# Side-chain swaps in a minibinder for a bacterial polyhydroxyalkanoate synthesis regulator

A glycine, the one amino acid without a side chain, interrupts a run of nonpolar helical residues in the target, a bacterial polyhydroxyalkanoate synthesis regulator. A 92-residue minibinder was modelled against this largely helical site. All structures and binding effects reported here came from computational prediction, not from experiments.

Target sequence: MIKEILKNAAMVGLGIMSLSEEKLKEVIKEMESRGEVSKKEGEEIIKDLLKKIEEERKAVENRMAAALKNSFAKMNIATRGDLVKLEKRVHNLEKKVKELMQERED

Starting binder sequence: DFIEFLKSLTNTQRALIVLGKLIEIRERGTPEGAEEFYQIIVKAIKWLAGGAEESLKEIIEEAIEALEKHPVPDEEFTESQLNVLKMLAEVV

Folding the sequences together gives this model.
């Protein structure tokens, strides 16, 4: 159960993080090259989507964090041994996310 | 529960998640599926910009069908994406 929750959270997080300005511009440029949008339309779509992404990313991250915290609270009857295992898994996930963010910065 | 998390999101938030997943699926997928995923990505972008003729549910269902037809070579990744997309389609 907790492994599945962390896996689903990671999959959602990776999807949101993959919506970078660079990747969005690449898709919009592809649309422009195929004649599906004009260059002006592409610039407007990029601006609008980047605004939406910025506004919504924090809200989704906060809701995910709250959902994970709530799931951990509902497992309040878990043994101490189960808590240690959970702490180890959370630590490994945080390390992985940090590595991905650092690779992106570099 | 993860479904309750998805129910708590707006359709704009759900569409942004779907867009990000489709971009990743296309990047990691086979060349045979790339054009189909591109077309669905375009629909998701238009939905977010307010110009789509299709509903968000229809766009997600197309993504599910396309991924079932053109799975990513990583079977575990493909199944995980299908599960999330199917849950999103259910809550939209």
């Amino acid at each position: 159960m907790i492994k599945e929750i962390l896996k689903n959270a990671a999959m959602v997080g990776l999807g949101i993080m993959s919506l970078s300005e660079e990747k969005l511009k690449e898709v919009i440029k592809e649309m422009e090259s195929r004649g599906e949008v004009s260059k002006k339309e592409g610039e407007e779509i990029i601006k609008d989507l980047l605004k939406k992404i910025e506004e919504e990313r924090k809200a989704v991250e906060n809701r995910m964090a709250a959902a994970l915290k709530n799931s951990f609270a509902k497992m309040n009857i878990a043994t101490r041994g189960d808590l240690v295992k959970l702490e180890k898994r959370v630590h490994n996930l945080e390390k992985k996310v940090k590595e991905l963010m650092q690779e992106r910065e570099d | 529960d993860f479904i309750e998390f998805l129910k708590s999101l707006t359709n704009t938030q759900r569409a942004l998640i779907v867009l990000g997943k489709l971009i990743e699926i296309r990047e990691r997928g086979t060349p045979e599926g790339a054009e189909e995923f591109y077309q669905i990505i375009v629909k998701a972008i238009k939905w977010l910009a307010g110009g789509a003729e299709e509903s968000l549910k229809e766009i997600i269902e197309e993504a599910i069908e396309a991924l079932e037809k053109h799975p990513v070579p990583d079977e575990e990744f493909t199944e995980s994406q299908l599960n999330v997309l199917k849950m999103l389609a259910e809550v939209v």

Each candidate was made from, and compared with, the best design so far, called the reference. Swaps were all in the binder and were carried forward only if the candidate became the new reference.

## 1. Positions 5 and 19

Swapping F to M at position 5 and L to I at position 19 reduced predicted binding. In binder helix 1, F5 had rested against target V12, R63, M64 and A67, whereas methionine reached only V12. In helix 2, isoleucine still met the target's own L19, and binder S8 gained a hydrogen bond to target R63. The loss could not be assigned to either swap alone.

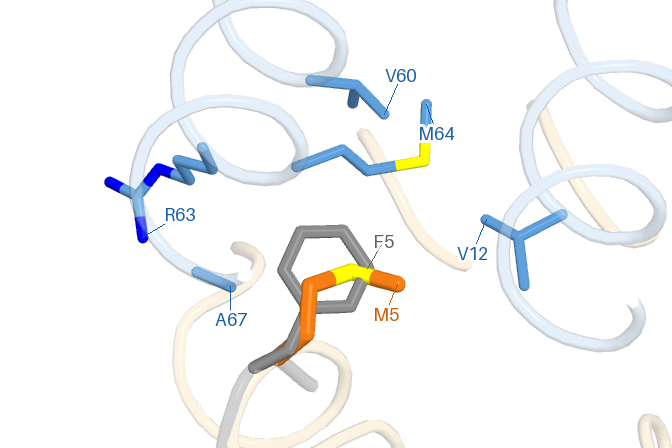
F to M at position 5 is shown with target V12, R63, M64 and A67, with the old side chain in gray, the new one in orange and target residues in blue. Throughout, dashed lines are the polar contacts of just the one model drawn; the text goes by what most predictions agree on, which may be fewer bonds.

## 2. Position 5

With F to A at position 5, predicted binding was essentially unchanged. The small alanine touched only target M64, and binder S8 lay against target R63 but lost its backbone hydrogen bond there. The ring's broad contact therefore appeared dispensable, so its loss was unlikely to be the whole explanation for the first candidate.

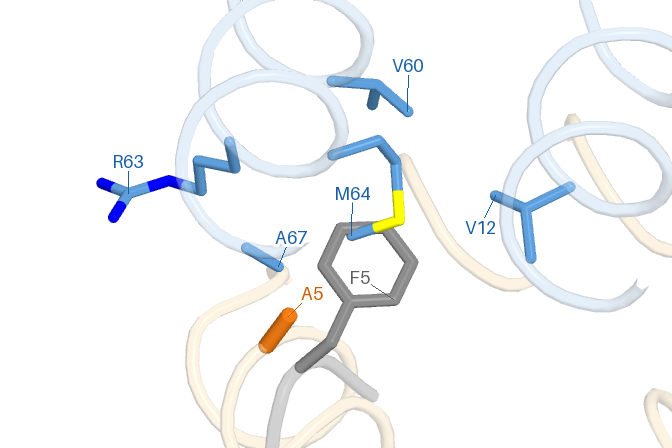
F to A at position 5 is shown with target V12, R63, M64 and A67.

## 3. Positions 5 and 8

F to I at position 5, together with S to G at position 8, left the modelled interaction about as strong as before. Isoleucine found no lasting target contact, and glycine only grazed target R63, giving up the backbone hydrogen bond. This part of helix 1 seemed to contribute little.

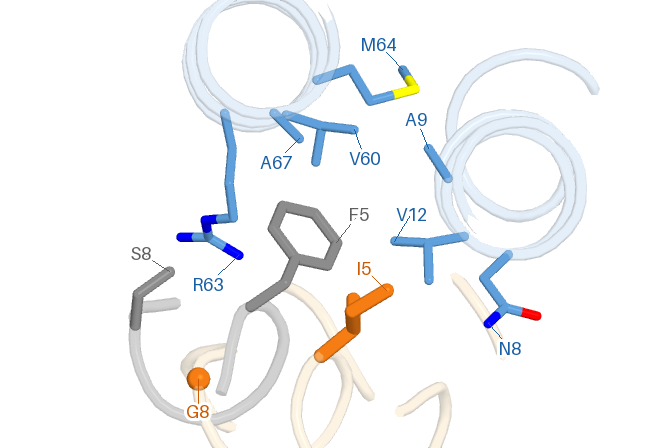
F to I at position 5 and S to G at position 8 are shown near target V12, R63, M64 and A67.

## 4. Positions 39 and 42

The calculation was indifferent to Q to H at position 39 combined with V to W at position 42. In helix 3, position 39 stayed at the fringe, near target R34. The larger tryptophan kept valine's contact with target M31, reached V37 and hydrogen-bonded to E36. However, binder Y38 lost its own bond to E36 and binder I45 left target I28, so gains and losses may have cancelled.

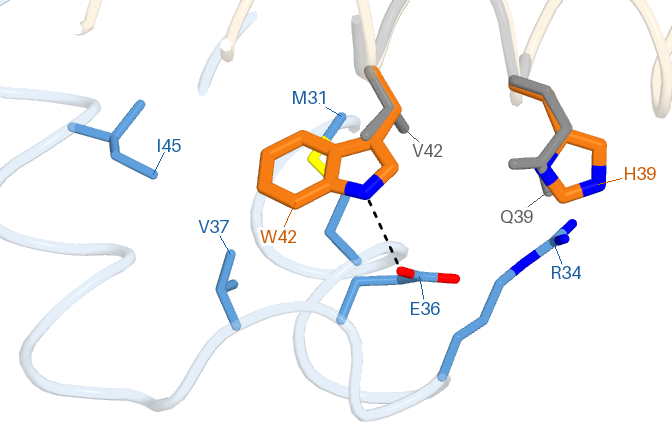
V to W at position 42 and Q to H at position 39 are shown with target M31, R34, E36 and V37.

## 5. Position 27

E to D at position 27 made no appreciable difference to predicted binding. Although shorter by one carbon, aspartate preserved the salt bridge from helix 2 to target K23.

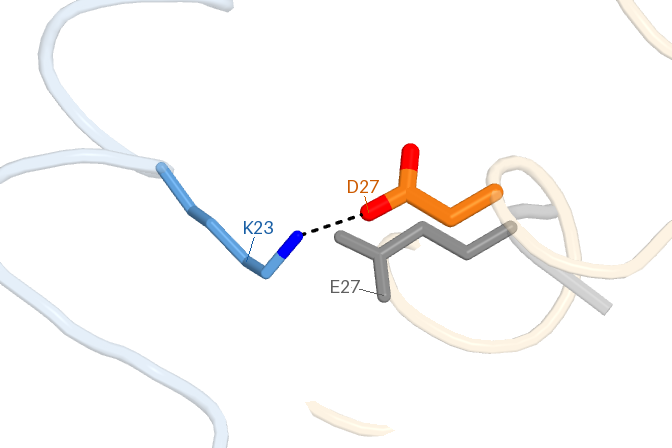
E to D at position 27 is shown with target K23.

## 6. Positions 49 and 81

Predicted binding improved with A to R at position 49 and Q to A at position 81. In helix 3, alanine had scarcely reached target D48, whereas the long, positive arginine formed a salt bridge with it and lay against target I45. Position 81, in helix 5, only brushed target M11 before and after.

Elsewhere, binder K21 gained contact with target G15, while binder T12 and I45 lost contact with target E56 and I28, respectively. The new charge pair was a plausible source of the gain, but neither swap was tested alone. This candidate became the reference.

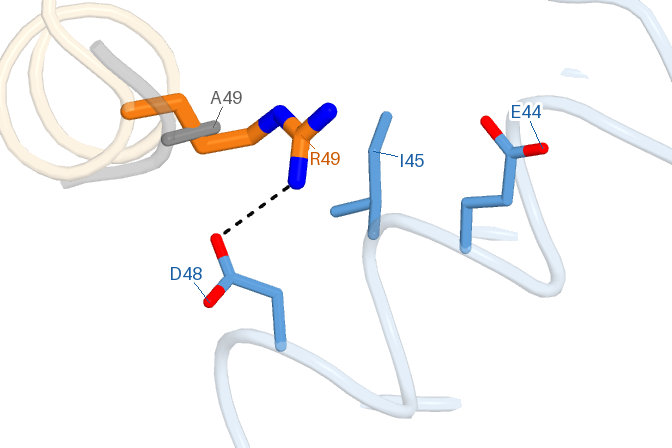
A to R at position 49 is shown with target E44, I45 and D48.

## 7. Position 19

After L to F at position 19, the modelled interaction was neither stronger nor weaker. The ring kept contact with target L19 and extended to L24. Binder T12 regained target E56, and binder G20 made a backbone hydrogen bond to target S18. The nonpolar patch apparently had room for a larger residue, but the contacts did not explain the lack of benefit.

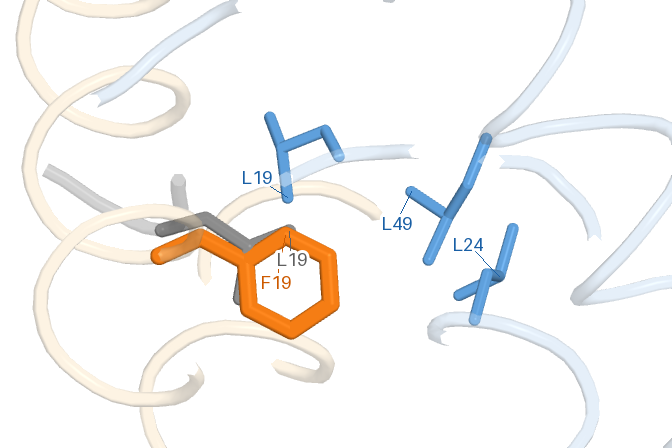
L to F at position 19 is shown with target L19, L24 and L49.

## 8. Positions 14 and 19

Pairing R to K at position 14 with L to F at position 19 left predicted binding about level. Neither basic residue at position 14, in helix 2, held a target contact. The phenylalanine now spanned target L19, L24 and L49, but binder L16 lost target L19 and binder K21 lost target G15. The ring may simply have redistributed contact along the helix.

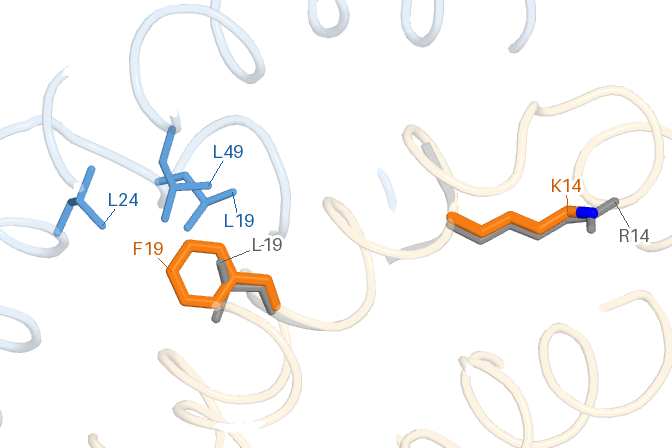
L to F at position 19 and R to K at position 14 are shown with target L19, L24 and L49.

## 9. Positions 27 and 80

E to P at position 27 with S to D at position 80 was expected neither to help nor to hurt. Proline gave up the salt bridge to target K23. In helix 5, aspartate retained serine's contact with target M11 and paired with target K7, but binder E76 lost its bridge to that lysine, so one acid merely replaced another. Binder T12 and V84 gained contact with target E56 and M11, respectively. The bridge from position 27 did not appear essential.

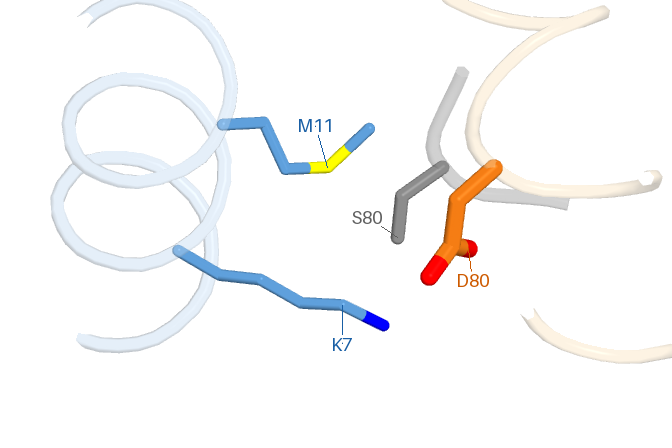
S to D at position 80 is shown with target K7 and M11.

## 10. Positions 2 and 75

Predicted binding held steady with F to M at position 2 and E to P at position 75. In helix 1, methionine preserved the ring's contacts with target N8 and V12 but not M64, suggesting that a flexible nonpolar chain sufficed. Position 75, in helix 5, stayed clear of the target with either residue.

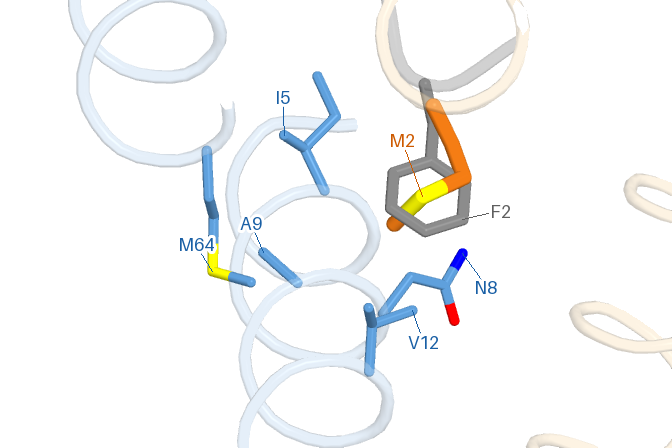
F to M at position 2 is shown with target N8, V12 and M64.

## 11. Position 21

K to L at position 21 was strongly favored by the calculation. In the reference, this helix 2 lysine lay against target G15; leucine covered both G15 and M11. Glycine leaves an open spot on a helix surface, and with methionine beside it, that spot probably suited a nonpolar side chain better than a charge, which is costly to shield from water.

Binder F2, L9 and E24 also gained contacts with target A9, V60 and L14, respectively, while binder S80 left target M11. As the only swap, leucine accounted for the large predicted gain, and this candidate became the reference.

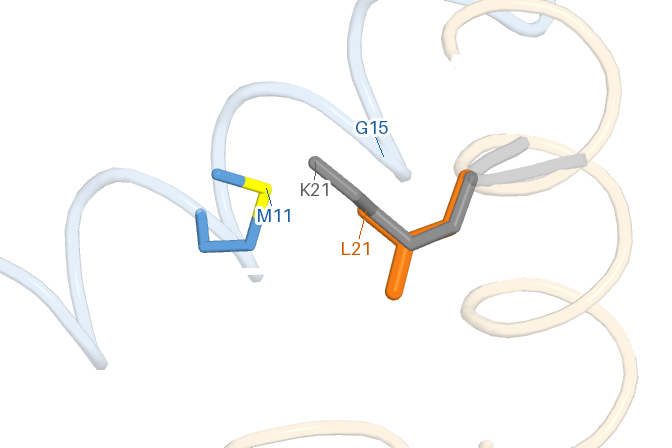
K to L at position 21 is shown with target M11 and G15.

## 12. Positions 5 and 35

The calculation showed no clear preference for F to Y at position 5 with E to Q at position 35. Tyrosine lost target V12, kept R63, M64 and A67, and hydrogen-bonded to the backbone of V60, while binder F2 picked up target M64. In helix 3, neutral glutamine replaced the salt bridge to target R34 with a hydrogen bond. These looked like roughly even exchanges.

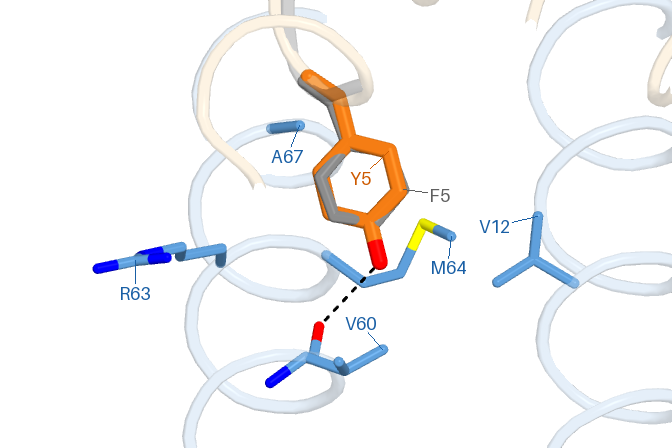
F to Y at position 5 is shown with target V12, V60, R63, M64 and A67.

## 13. Positions 2 and 35

The modelled interaction got weaker with F to W at position 2 and E to D at position 35. Tryptophan kept target N8, A9 and V12 and added M64, and aspartate still paired with target R34. Binder L9, however, lost target V60. The bulkier ring might have shifted the fit, but the contacts did not clearly implicate either swap.

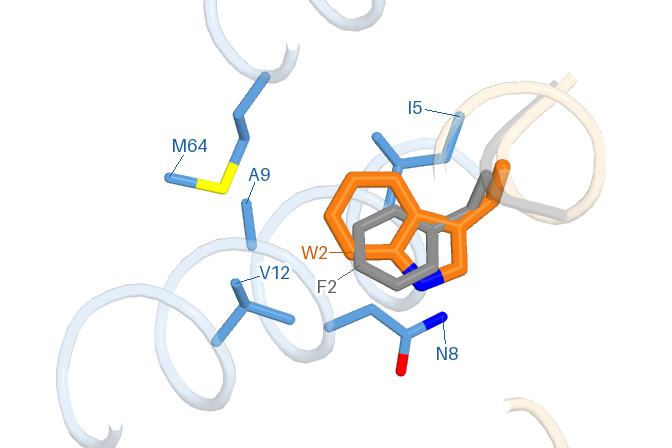
F to W at position 2 is shown with target N8, A9, V12 and M64.

## 14. Position 23

Swapping I to L at position 23 had no evident effect on predicted binding. This helix 2 residue kept target V27 but lost K23, while binder Y38 gained contact with V27. Either branched nonpolar shape seemed adequate.

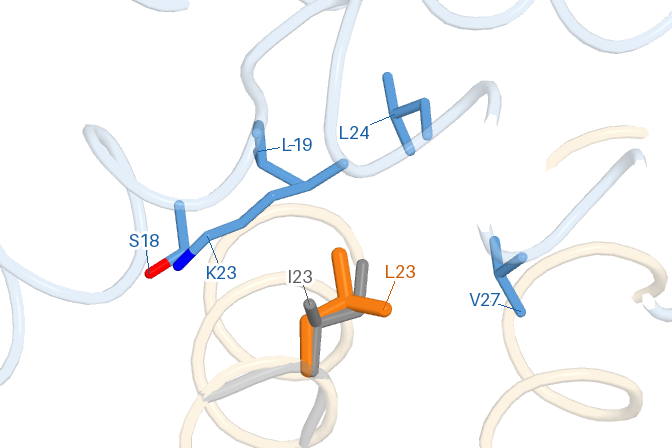
I to L at position 23 is shown with target K23 and V27.

## 15. Positions 21 and 49

L to P at position 21 with R to K at position 49 was heavily disfavored by the calculation. Lysine preserved arginine's contacts with target I45 and D48, and proline still touched target M11 and G15, adding L14. Despite some new contacts elsewhere, binder F2, L9 and L16 lost target A9, V60 and L19, respectively. Proline cannot donate the backbone hydrogen bond that a helix needs, so distortion of helix 2 was the likelier cause, although the swaps were not separated.

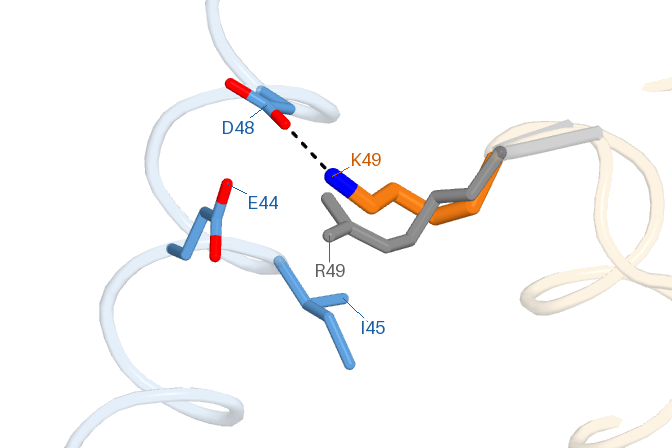
R to K at position 49 is shown with target E44, I45 and D48.

## 16. Positions 9 and 17

With L to M at position 9 and I to E at position 17, predicted binding was sharply reduced. Loop residue L9 had rested on target V60, whereas methionine only skimmed V60 and R63. In helix 2, I17 had met target V12 and I16; glutamate lost I16 and lay against V12 and G15. An unpaired charge on this nonpolar surface was probably costly, though the looser loop contact may have contributed.

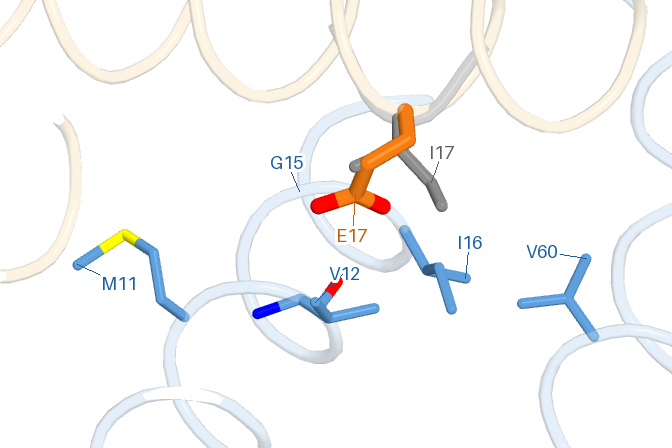
I to E at position 17 is shown with target V12, G15 and I16.

## The best design and what the target wants

Candidate 11 was the best overall, with a confidently modelled interface and much stronger predicted binding than the start. It carried K to L at position 21, A to R at position 49 and Q to A at position 81.

Final binder sequence: DFIEFLKSLTNTQRALIVLGLLIEIRERGTPEGAEEFYQIIVKAIKWLRGGAEESLKEIIEEAIEALEKHPVPDEEFTESALNVLKMLAEVV

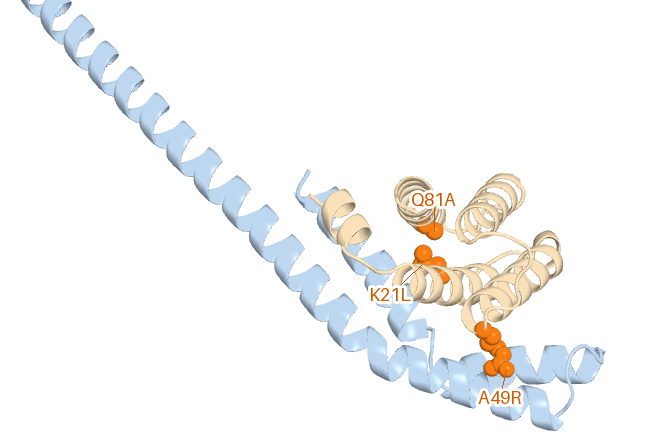
The whole final complex is shown with the target in pale blue, the binder in pale orange and the side chains that differ from the start as orange spheres.

The predictions chiefly favored nonpolar, helix-compatible side chains against the target stretch from M11 to I16. Leucine at binder position 21, over target M11 and G15, had the clearest support. Evidence from paired swaps also favored keeping binder I17 against target V12 and I16, binder L9 against target V60, and a long, positive residue at position 49 beside target D48.

Binder Q13 and L16 near target E56, and binder Y38 against target M31 and E36, also formed much of the modelled interface but were never swapped. Positions 5, 19, 23 and 27 tolerated substitution, and extra bulk at 19 or 42 brought no predicted gain.

The calculations argued against lysine at position 21. With less certainty, because the swaps came in pairs, they argued most strongly against proline at 21 and an acid at 17, and also against combining tryptophan at 2 with aspartate at 35, or methionine at 5 with isoleucine at 19. Overall, they favored matching the chemistry of the target surface over simply touching more of it.